# Nanobody mutations at a ubiquitin-like domain

The site on this ubiquitin-like domain-containing protein from Lamiales poses a mixed chemical problem. A binder must cover exposed hydrophobic side chains on a β-sheet while accommodating nearby arginines and an acidic loop, which are costly to strip of water. All structures and outcomes here are computed, and none is measured.

Target sequence: MKLVAELLTGSLFYVEVKEDDTVGDLKREIGDQENLPTDRLIFILDDFYNNRTLMDNNETPLKDYGVRDSSHIYIFFEPADDIDSPTSCPKDSASNEPSSPNAAVT

Starting nanobody: QVQLQESGGGLVQPGGSLRLSCAASGLTSSNNWMSWYRQAPGKERELVATTSYDGSRTQYADSVKGRFTISRDNAKNTVSLQMNSLKPEDTAVYYCNLLELSGYRADFYWGQGTQVTVSS

Predicted structure:
């Protein structure tokens, strides 16, 4: 089946997928075809009733979201993970920056 | 309905600074991302910066890292872009974008754009 994909940059393209392909398979196909970072792709299905569905489970078959021939998919890129806050800032490991010592203990 | 209003564009000399603002109204969810895109004449639109609702996740285009800073004021539902050390290649229309997530739904919105011109 052939899908219509649209980037927020305004680029439109077709992508062909198999009937049993998953969201993850679609991300891989688009990433290869358009040279995009597959691990940051967010897909939004725009259905016939103008409902927009977030397709966030890579293992789910596209058909289970209601994807069919000529379906329209919007593509977003999620921000990179914030490596500046994986745990806490080294300069404030004593937990006194945002709150009092009492709030930091509780 | 969500609406976005951009402001702060203008003419500036190379090396100068500008601060863009985008005010959002009609939001229904705090689970949203706000972004700045830009489009120069004859070029495709490109992502400039994006931030999560609480500001903990940010990303910049490589061409603006160290010069531009995205920030948001959730009390006013406003995202700002501080642009320092501006270069002629930063000349573009700058667009605000909002992606609003609610459960398994996603909606997105665009502003009308604000012109930034960097010229001597």
């Amino acid at each position: 089946m052939k899908l219509v994909a649209e980037l927020l940059t305004g680029s439109l393209f077709y992508v062909e997928v198999k009937e049993d392909d998953t969201v993850g398979d679609l991300k891989r196909e688009i990433g290869d075809q358009e040279n995009l970072p597959t691990d940051r792709l967010i897909f939004i299905l725009d259905d016939f009733y103008n409902n927009r569905t977030l397709m966030d489970n890579n293992e789910t078959p596209l058909k289970d979201y209601g994807v069919r021939d000529s379906s329209h998919i919007y593509i977003f890129f999620e921000p990179a993970d914030d490596i500046d806050s994986p745990t806490s800032c080294p300069k404030d490991s004593a937990s006194n920056e945002p709150s009092s010592p009492n709030a930091a203990v509780t | 309905q969500v609406q976005l209003q951009e402001s702060g564009g203008g003419l500036v000399q190379p090396g100068g600074s500008l601060r863009l603002s985008c005010a959002a109204s009609g939001l229904t969810s705090s689970n949203n991302w706000m972004s700045w895109y830009r489009q120069a004449p004859g070029k495709e639109r490109e992502l400039v910066a994006t931030t999560s609702y609480d500001g903990s996740r940010t990303q910049y285009a490589d061409s603006v890292k160290g010069r531009f800073t995205i920030s948001r004021d959730n009390a006013k539902n406003t995202v700002s872009l501080q642009m320092n050390s501006l270069k002629p290649e930063d000349t573009a229309v700058y667009y605000c974008n909002l992606l609003e997530l609610s459960g398994y739904r996603a909606d997105f919105y665009w502003g009308q754009g604000t012109q930034v011109t960097v010229s001597s």

Numbering is sequential along each chain and follows no antibody scheme. All mutations are in the binder, and each trial modifies the running best, initially the starting nanobody.

## Tyr104His and Ala106Leu

In CDR3, Tyr104 and Ala106 form backbone hydrogen bonds with target Leu54 and Arg52, respectively, and Ala106 rests against target Ile44. Predicted binding is much weaker with both mutated. No reliable pose emerges, possibly because leucine crowds the backbone pairing.

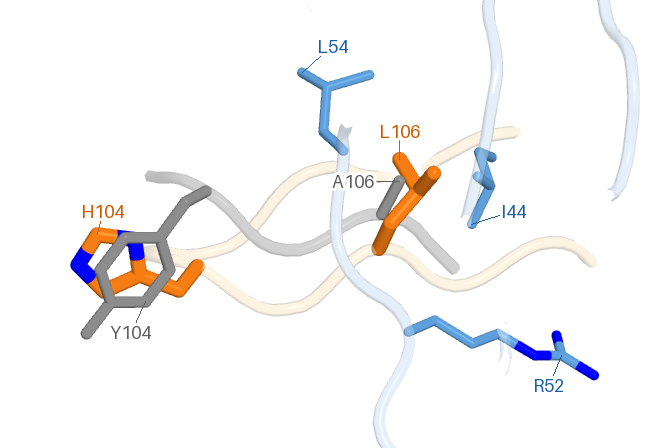
Ala106Leu and Tyr104His are overlaid on the earlier pose, with old side chains gray, new ones orange and target Ile44, Arg52 and Leu54 blue. Each close-up shows one of several predicted models, with close polar atoms joined by dashes; the text counts only contacts that most of the models share.

## Trp33Asn and Arg57Tyr

Trp33 in CDR1 covers target Ile42, Glu78 and Pro79, while Arg57 in CDR2 grazes the acidic loop. The modelled interface deteriorates sharply, leaving no dependable pose. Lost aromatic surface, lost charge or both may be responsible.

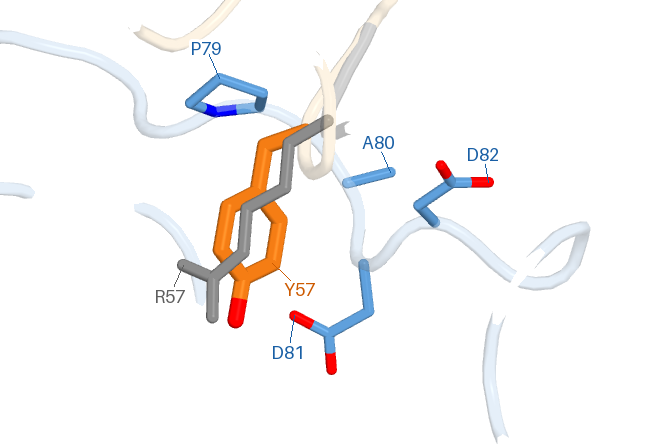
Arg57Tyr is overlaid on the earlier pose near target Pro79 through Asp82.

## Ser56Asp and Leu99Gly

Ser56 in CDR2 has no stable contact, and Leu99 in CDR3 touches target Phe76. The pair gives far weaker predicted binding and an unresolved pose. Glycine may leave a cavity, and aspartate may repel the acidic loop.

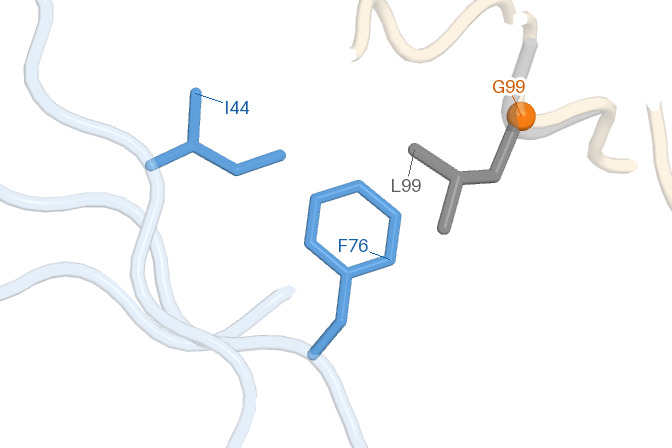
Leu99Gly is overlaid on the earlier pose near target Ile44 and Phe76.

## Ser52Asn and Tyr104Arg

Ser52 in CDR2 lacks a steady partner, while Tyr104 pairs with the backbone of target Leu54. Predicted binding is stronger, and both mutations enter the running best. Arg104 keeps the backbone bond, Asn52 brushes target Pro79, and binder Leu101 now meets target Leu54. That packing may explain the gain, though neither mutation can be credited alone.

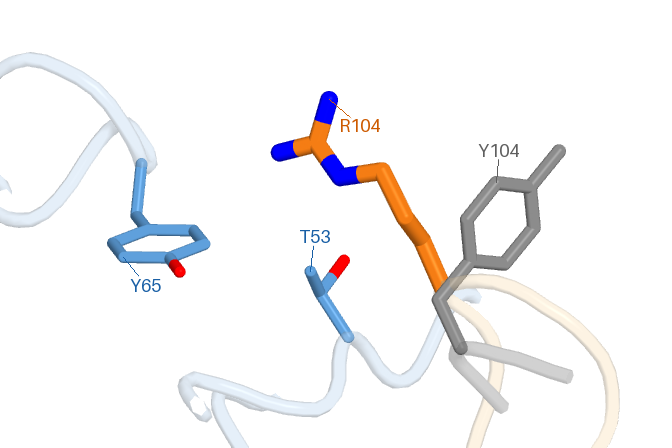
Tyr104Arg appears beside target Thr53 and Tyr65.

## Ala106Gln

Ala106 now sits against target Ile44 and Leu54 while bonding to the backbone of target Arg52. With glutamine, the modelled interface deteriorates severely. The binder cannot be placed reliably, suggesting that the paired backbones leave room only for a small side chain.

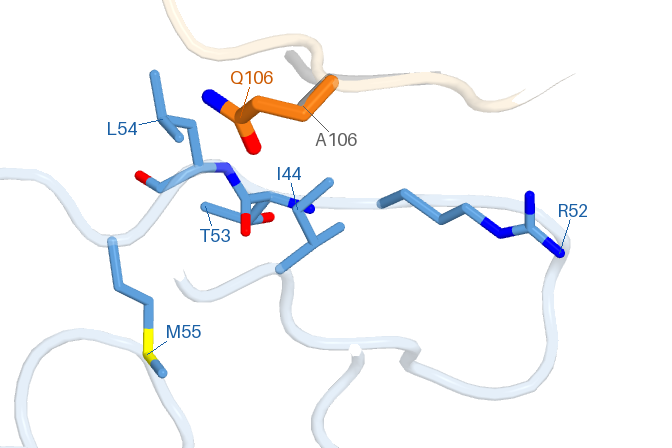
Ala106Gln is overlaid on the earlier pose near target Ile44, Arg52 and Leu54.

## Arg105His

Arg105 in CDR3 lightly touches target Arg52 and Leu54. Predicted binding is essentially unchanged, and arginine is retained. Histidine grazes only target Arg52, consistent with a peripheral role.

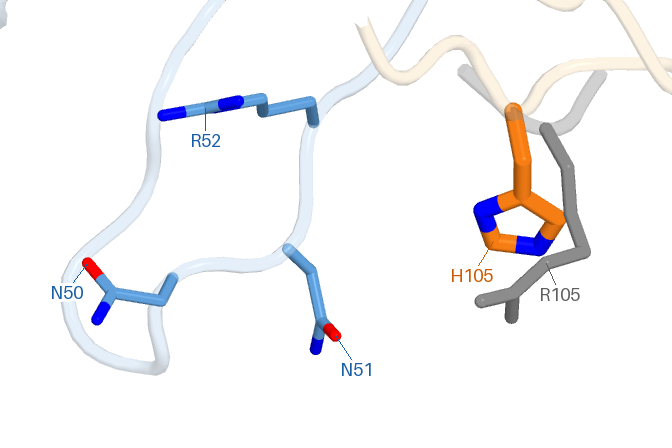
Arg105His appears beside target Asn50, Asn51 and Arg52.

## Thr58Phe and Leu99Met

Thr58 in CDR2 skims target Pro79 through Ile83, and Leu99 contacts target Phe76. The variant has weaker predicted binding. Phe58 reaches target Ser85, Met99 touches target Ile44 and Phe76, and binder Arg57 meets target Pro79. These added contacts do not explain the decline.

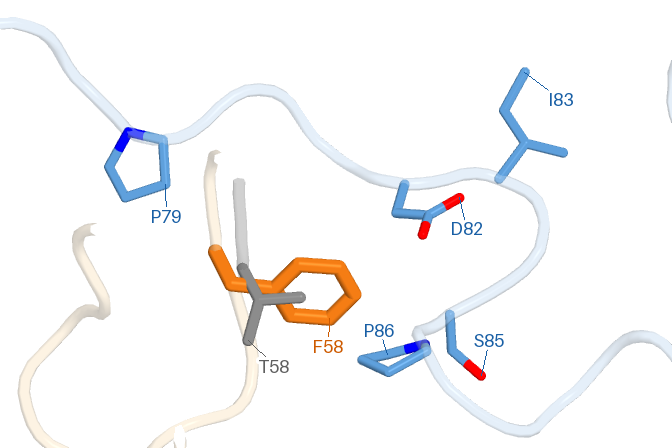
Thr58Phe appears with target Pro79, Ile83 and Ser85.

## Arg57Tyr

In the running best, Arg57 lies against target Asp81. Tyrosine alone makes predicted binding much weaker, with no trustworthy pose. The acidic loop probably favors a flexible, positive side chain over a neutral ring.

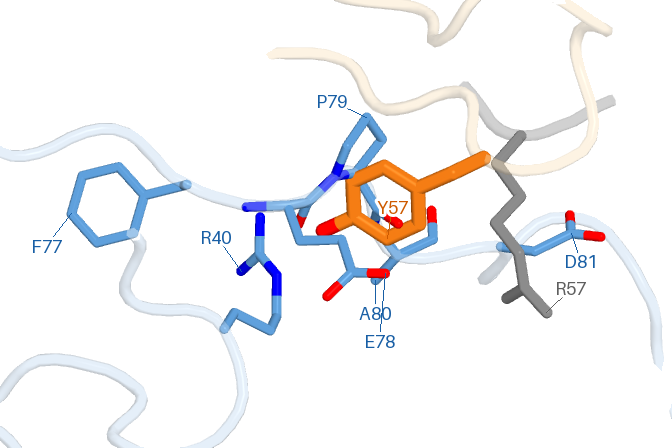
Arg57Tyr is overlaid on the earlier pose near target Glu78, Pro79 and Asp81.

## Phe108Asp

Phe108 in CDR3 nestles among target Leu8, Arg52, Tyr74 and Phe76. The modelled interface deteriorates greatly, and the pose becomes uncertain. Aspartate likely sacrifices ring packing and brings a charge into largely hydrophobic surroundings.

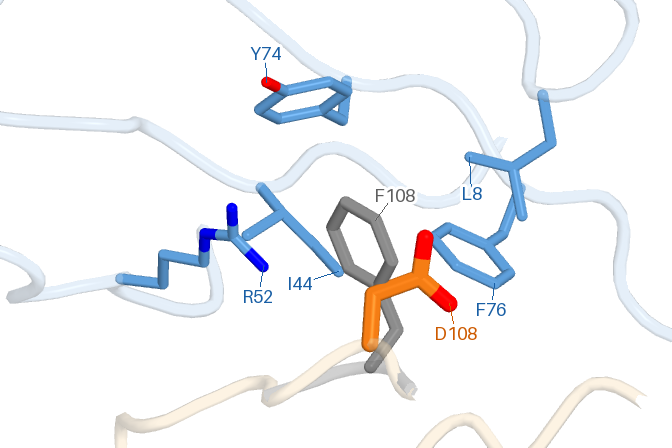
Phe108Asp is overlaid on the earlier pose near target Leu8, Arg52, Tyr74 and Phe76.

## Leu99Ile and Arg105Gln

Leu99 leans on target Phe76, while Arg105 grazes target Arg52 and Leu54. Together the mutations weaken predicted binding. Ile99 still touches target Phe76, Gln105 brushes target Arg52, and binder Arg57 gains a salt bridge to target Glu78. Binder Ala106, however, loses target Leu54, which may indicate a poorer CDR3 fit.

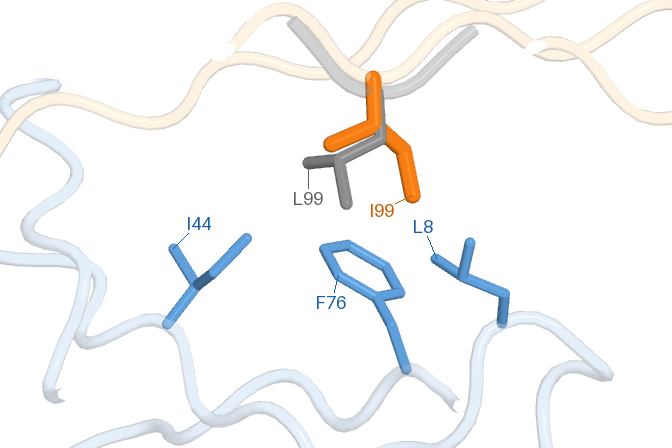
Leu99Ile appears with target Leu8, Ile44 and Phe76.

## Phe108Pro

The Phe108 ring contacts target Leu8, Arg52, Tyr74 and Phe76. Predicted binding is far weaker with proline, and no clear pose results. Although nonpolar, proline probably cannot fill the ring's space, and it may distort the backbone.

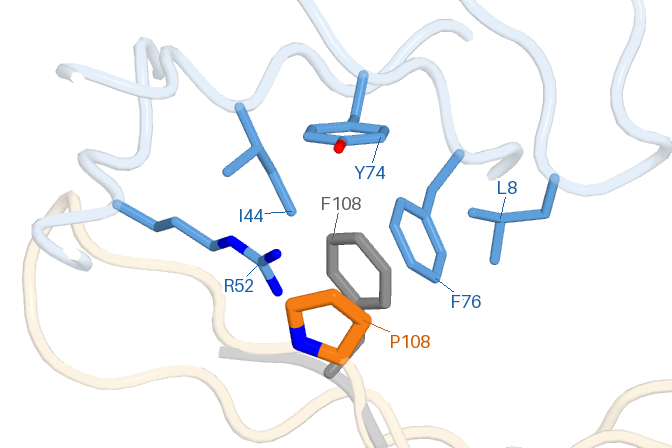
Phe108Pro is overlaid on the earlier pose near target Leu8, Tyr74 and Phe76.

## Arg57Asn

Arg57 rests on target Asp81. On mutation to asparagine, the modelled interface deteriorates sharply and has no reliable geometry. Polarity without length or positive charge appears insufficient here.

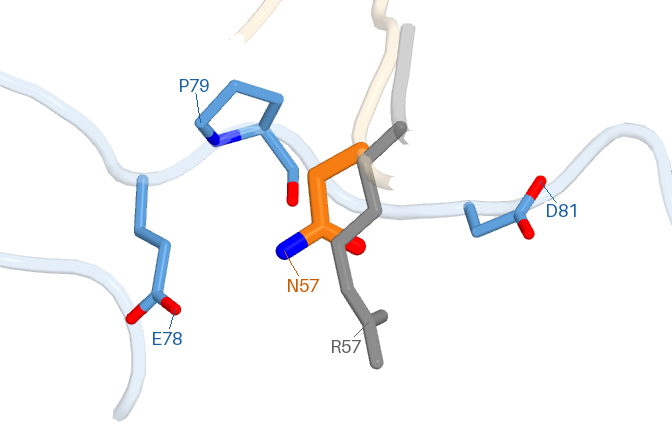
Arg57Asn is overlaid on the earlier pose near target Glu78, Pro79 and Asp81.

## Arg104Leu

Arg104 pairs with the backbone of target Leu54. Leucine leaves predicted binding about the same, so arginine stays. The pose shifts but the hydrogen bond persists, suggesting that this position contributes mainly through its backbone.

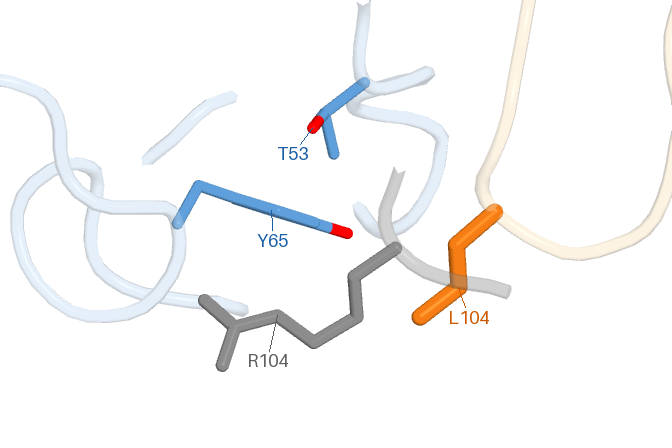
Arg104Leu appears beside target Thr53 and Tyr65.

## Thr58Ala and Phe108Tyr

Thr58 skims the acidic loop, and Phe108 sits among target Leu8, Arg52, Tyr74 and Phe76. Much weaker predicted binding follows, without a dependable pose. Burying the added hydroxyl may be costly, but the trial does not separate this from the loss of threonine.

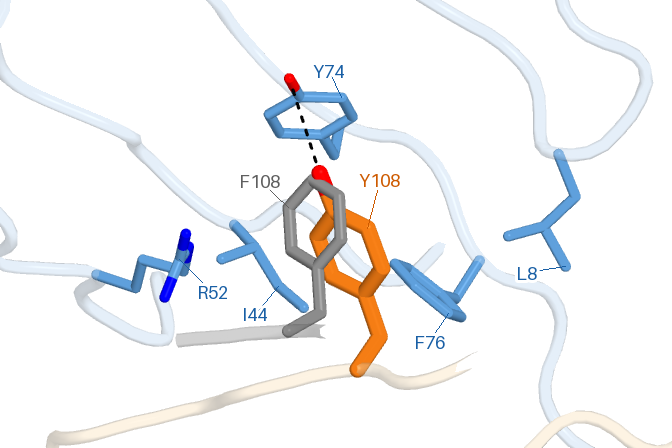
Phe108Tyr appears with target Leu8, Arg52, Tyr74 and Phe76.

## Arg104Glu and Phe108Ser

Arg104 bonds to the backbone of target Leu54, and Phe108 covers the patch around target Leu8 and Tyr74. The modelled interface deteriorates severely, and placement is uncertain. Losing the ring could suffice, as other mutations at 108 suggest, although glutamate may contribute.

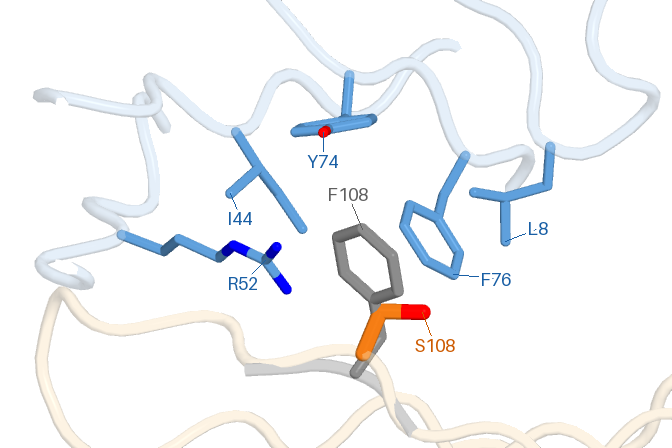
Phe108Ser is overlaid on the earlier pose near target Leu8, Ile44 and Tyr74.

## Trp33Tyr

Trp33 lies across target Ile42, Glu78 and Pro79. Predicted binding is much stronger with tyrosine, which joins the running best. Tyr33 contacts target Ile42, Phe76 and Pro79 and hydrogen-bonds to target Glu78. Binder Tyr37, Arg57 and Gln59 gain packing against target Thr9, Pro79 and Arg40, respectively, while binder Phe108 loses target Phe76. The smaller ring probably lets the surfaces settle together while its hydroxyl satisfies the carboxylate.

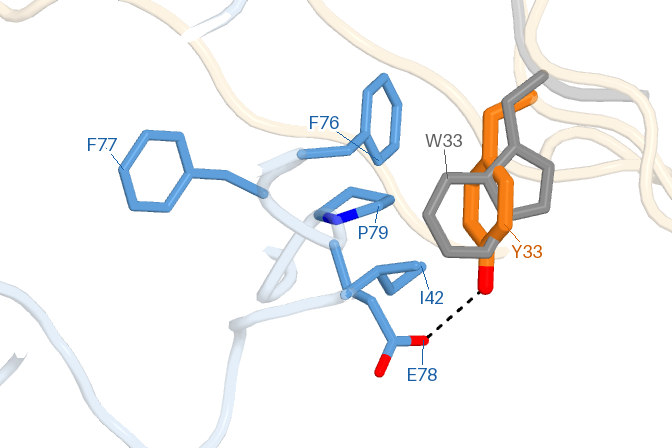
Trp33Tyr appears with target Ile42, Phe76, Glu78 and Pro79.

## Tyr33Gln and Leu99Arg

Tyr33 bonds to target Glu78 and, like Leu99, touches target Phe76. Replacing both makes predicted binding far weaker, with no credible pose. Removing the ring and placing a charge against hydrophobic surface are both plausible causes.

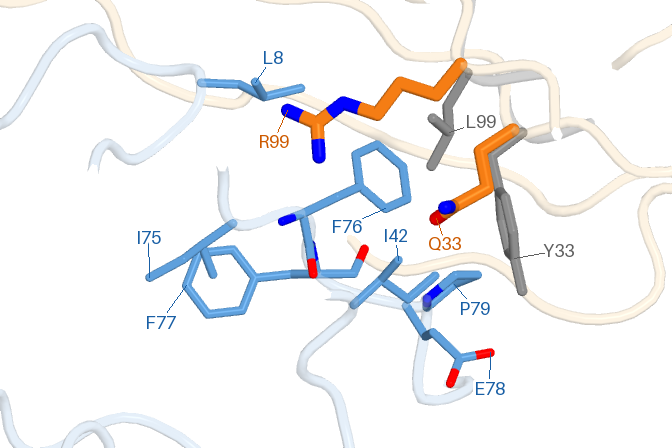
Tyr33Gln and Leu99Arg are overlaid on the earlier pose near target Ile42, Phe76 and Glu78.

## Arg57Lys

Arg57 now rests against target Pro79. The modelled interface holds roughly steady, and the running best keeps arginine. Lysine contacts target Pro79, Ala80 and Asp81, forming a salt bridge with the aspartate. This supports the inference that length and positive charge matter here.

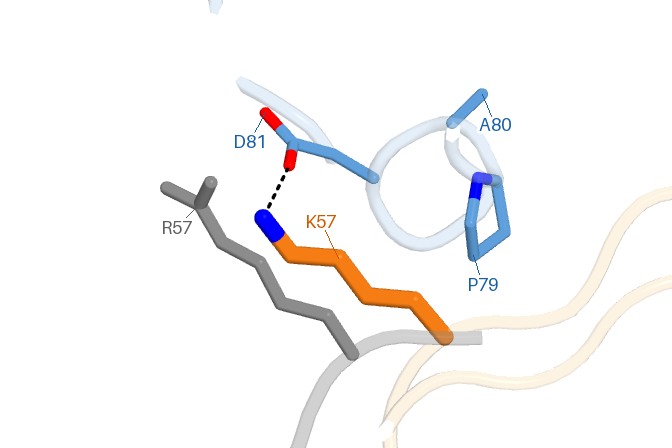
Arg57Lys appears beside target Pro79, Ala80 and Asp81.

## Tyr33Ile and Gln59Val

Tyr33 engages target Ile42, Phe76, Glu78 and Pro79. Gln59 in CDR2 touches target Arg40 and Pro79 and bonds to the backbone of target Ala80. Predicted binding is much weaker after the two mutations. Ile33 retains only target Pro79, and Val59 touches target Pro79 and Ala80. Binder Tyr37 loses target Thr9, while binder Phe108 trades target Ile44 for Phe76. The loss of both hydrogen bonds and the ring's packing likely explains the decline.

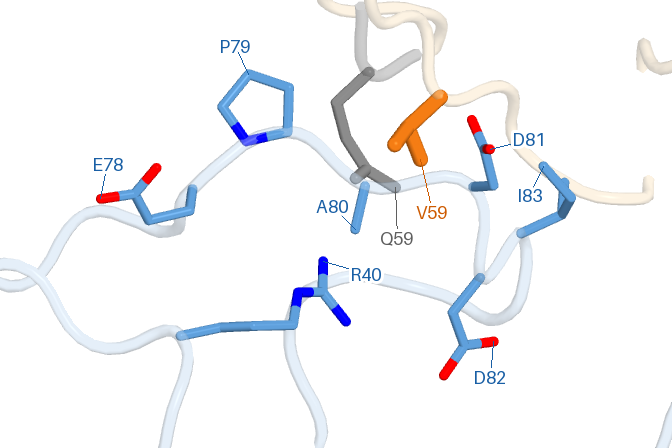
Gln59Val appears with target Arg40, Pro79 and Ala80.

## The resulting design and the target's preferences

The best design overall carries Trp33Tyr, Ser52Asn and Tyr104Arg. Its interface is modelled with confidence, and its predicted binding is much stronger than that of the starting nanobody.

Final sequence: QVQLQESGGGLVQPGGSLRLSCAASGLTSSNNYMSWYRQAPGKERELVATTNYDGSRTQYADSVKGRFTISRDNAKNTVSLQMNSLKPEDTAVYYCNLLELSGRRADFYWGQGTQVTVSS

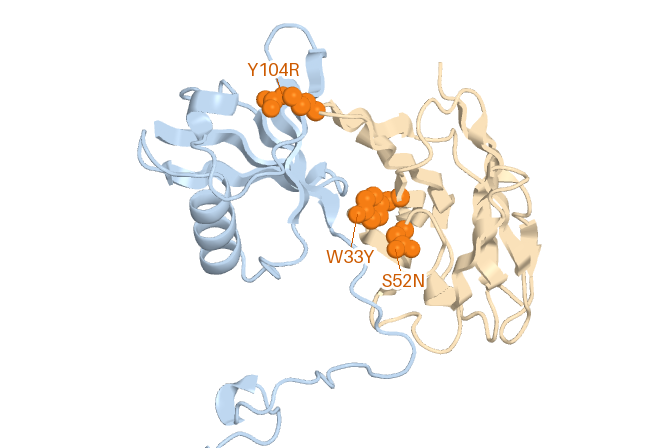
The final complex shows the target in pale blue and the binder in pale orange, with mutated side chains as orange spheres.

The predictions favor two aromatic anchors on the binder. Tyr33 combines hydrophobic packing with a hydrogen bond to target Glu78, and Phe108 sits among target Leu8, Ile44, Arg52 and Tyr74. CDR3 pairs with the target strand through the backbones of positions 104 and 106, with a small alanine preferred at 106 and some side-chain freedom at 104 and 105. Beside the acidic loop, position 57 suits arginine or lysine.

Binder Leu99 and Gln59 appear worth keeping, although they are changed only alongside other residues. Framework Tyr37, Arg45 and Trp110 cover the target's Leu8–Thr9 loop but remain untested. The predictions disfavor bulk at 106, neutral replacements at 57 and loss of the ring at 108 or, on evidence from paired mutations, at 33.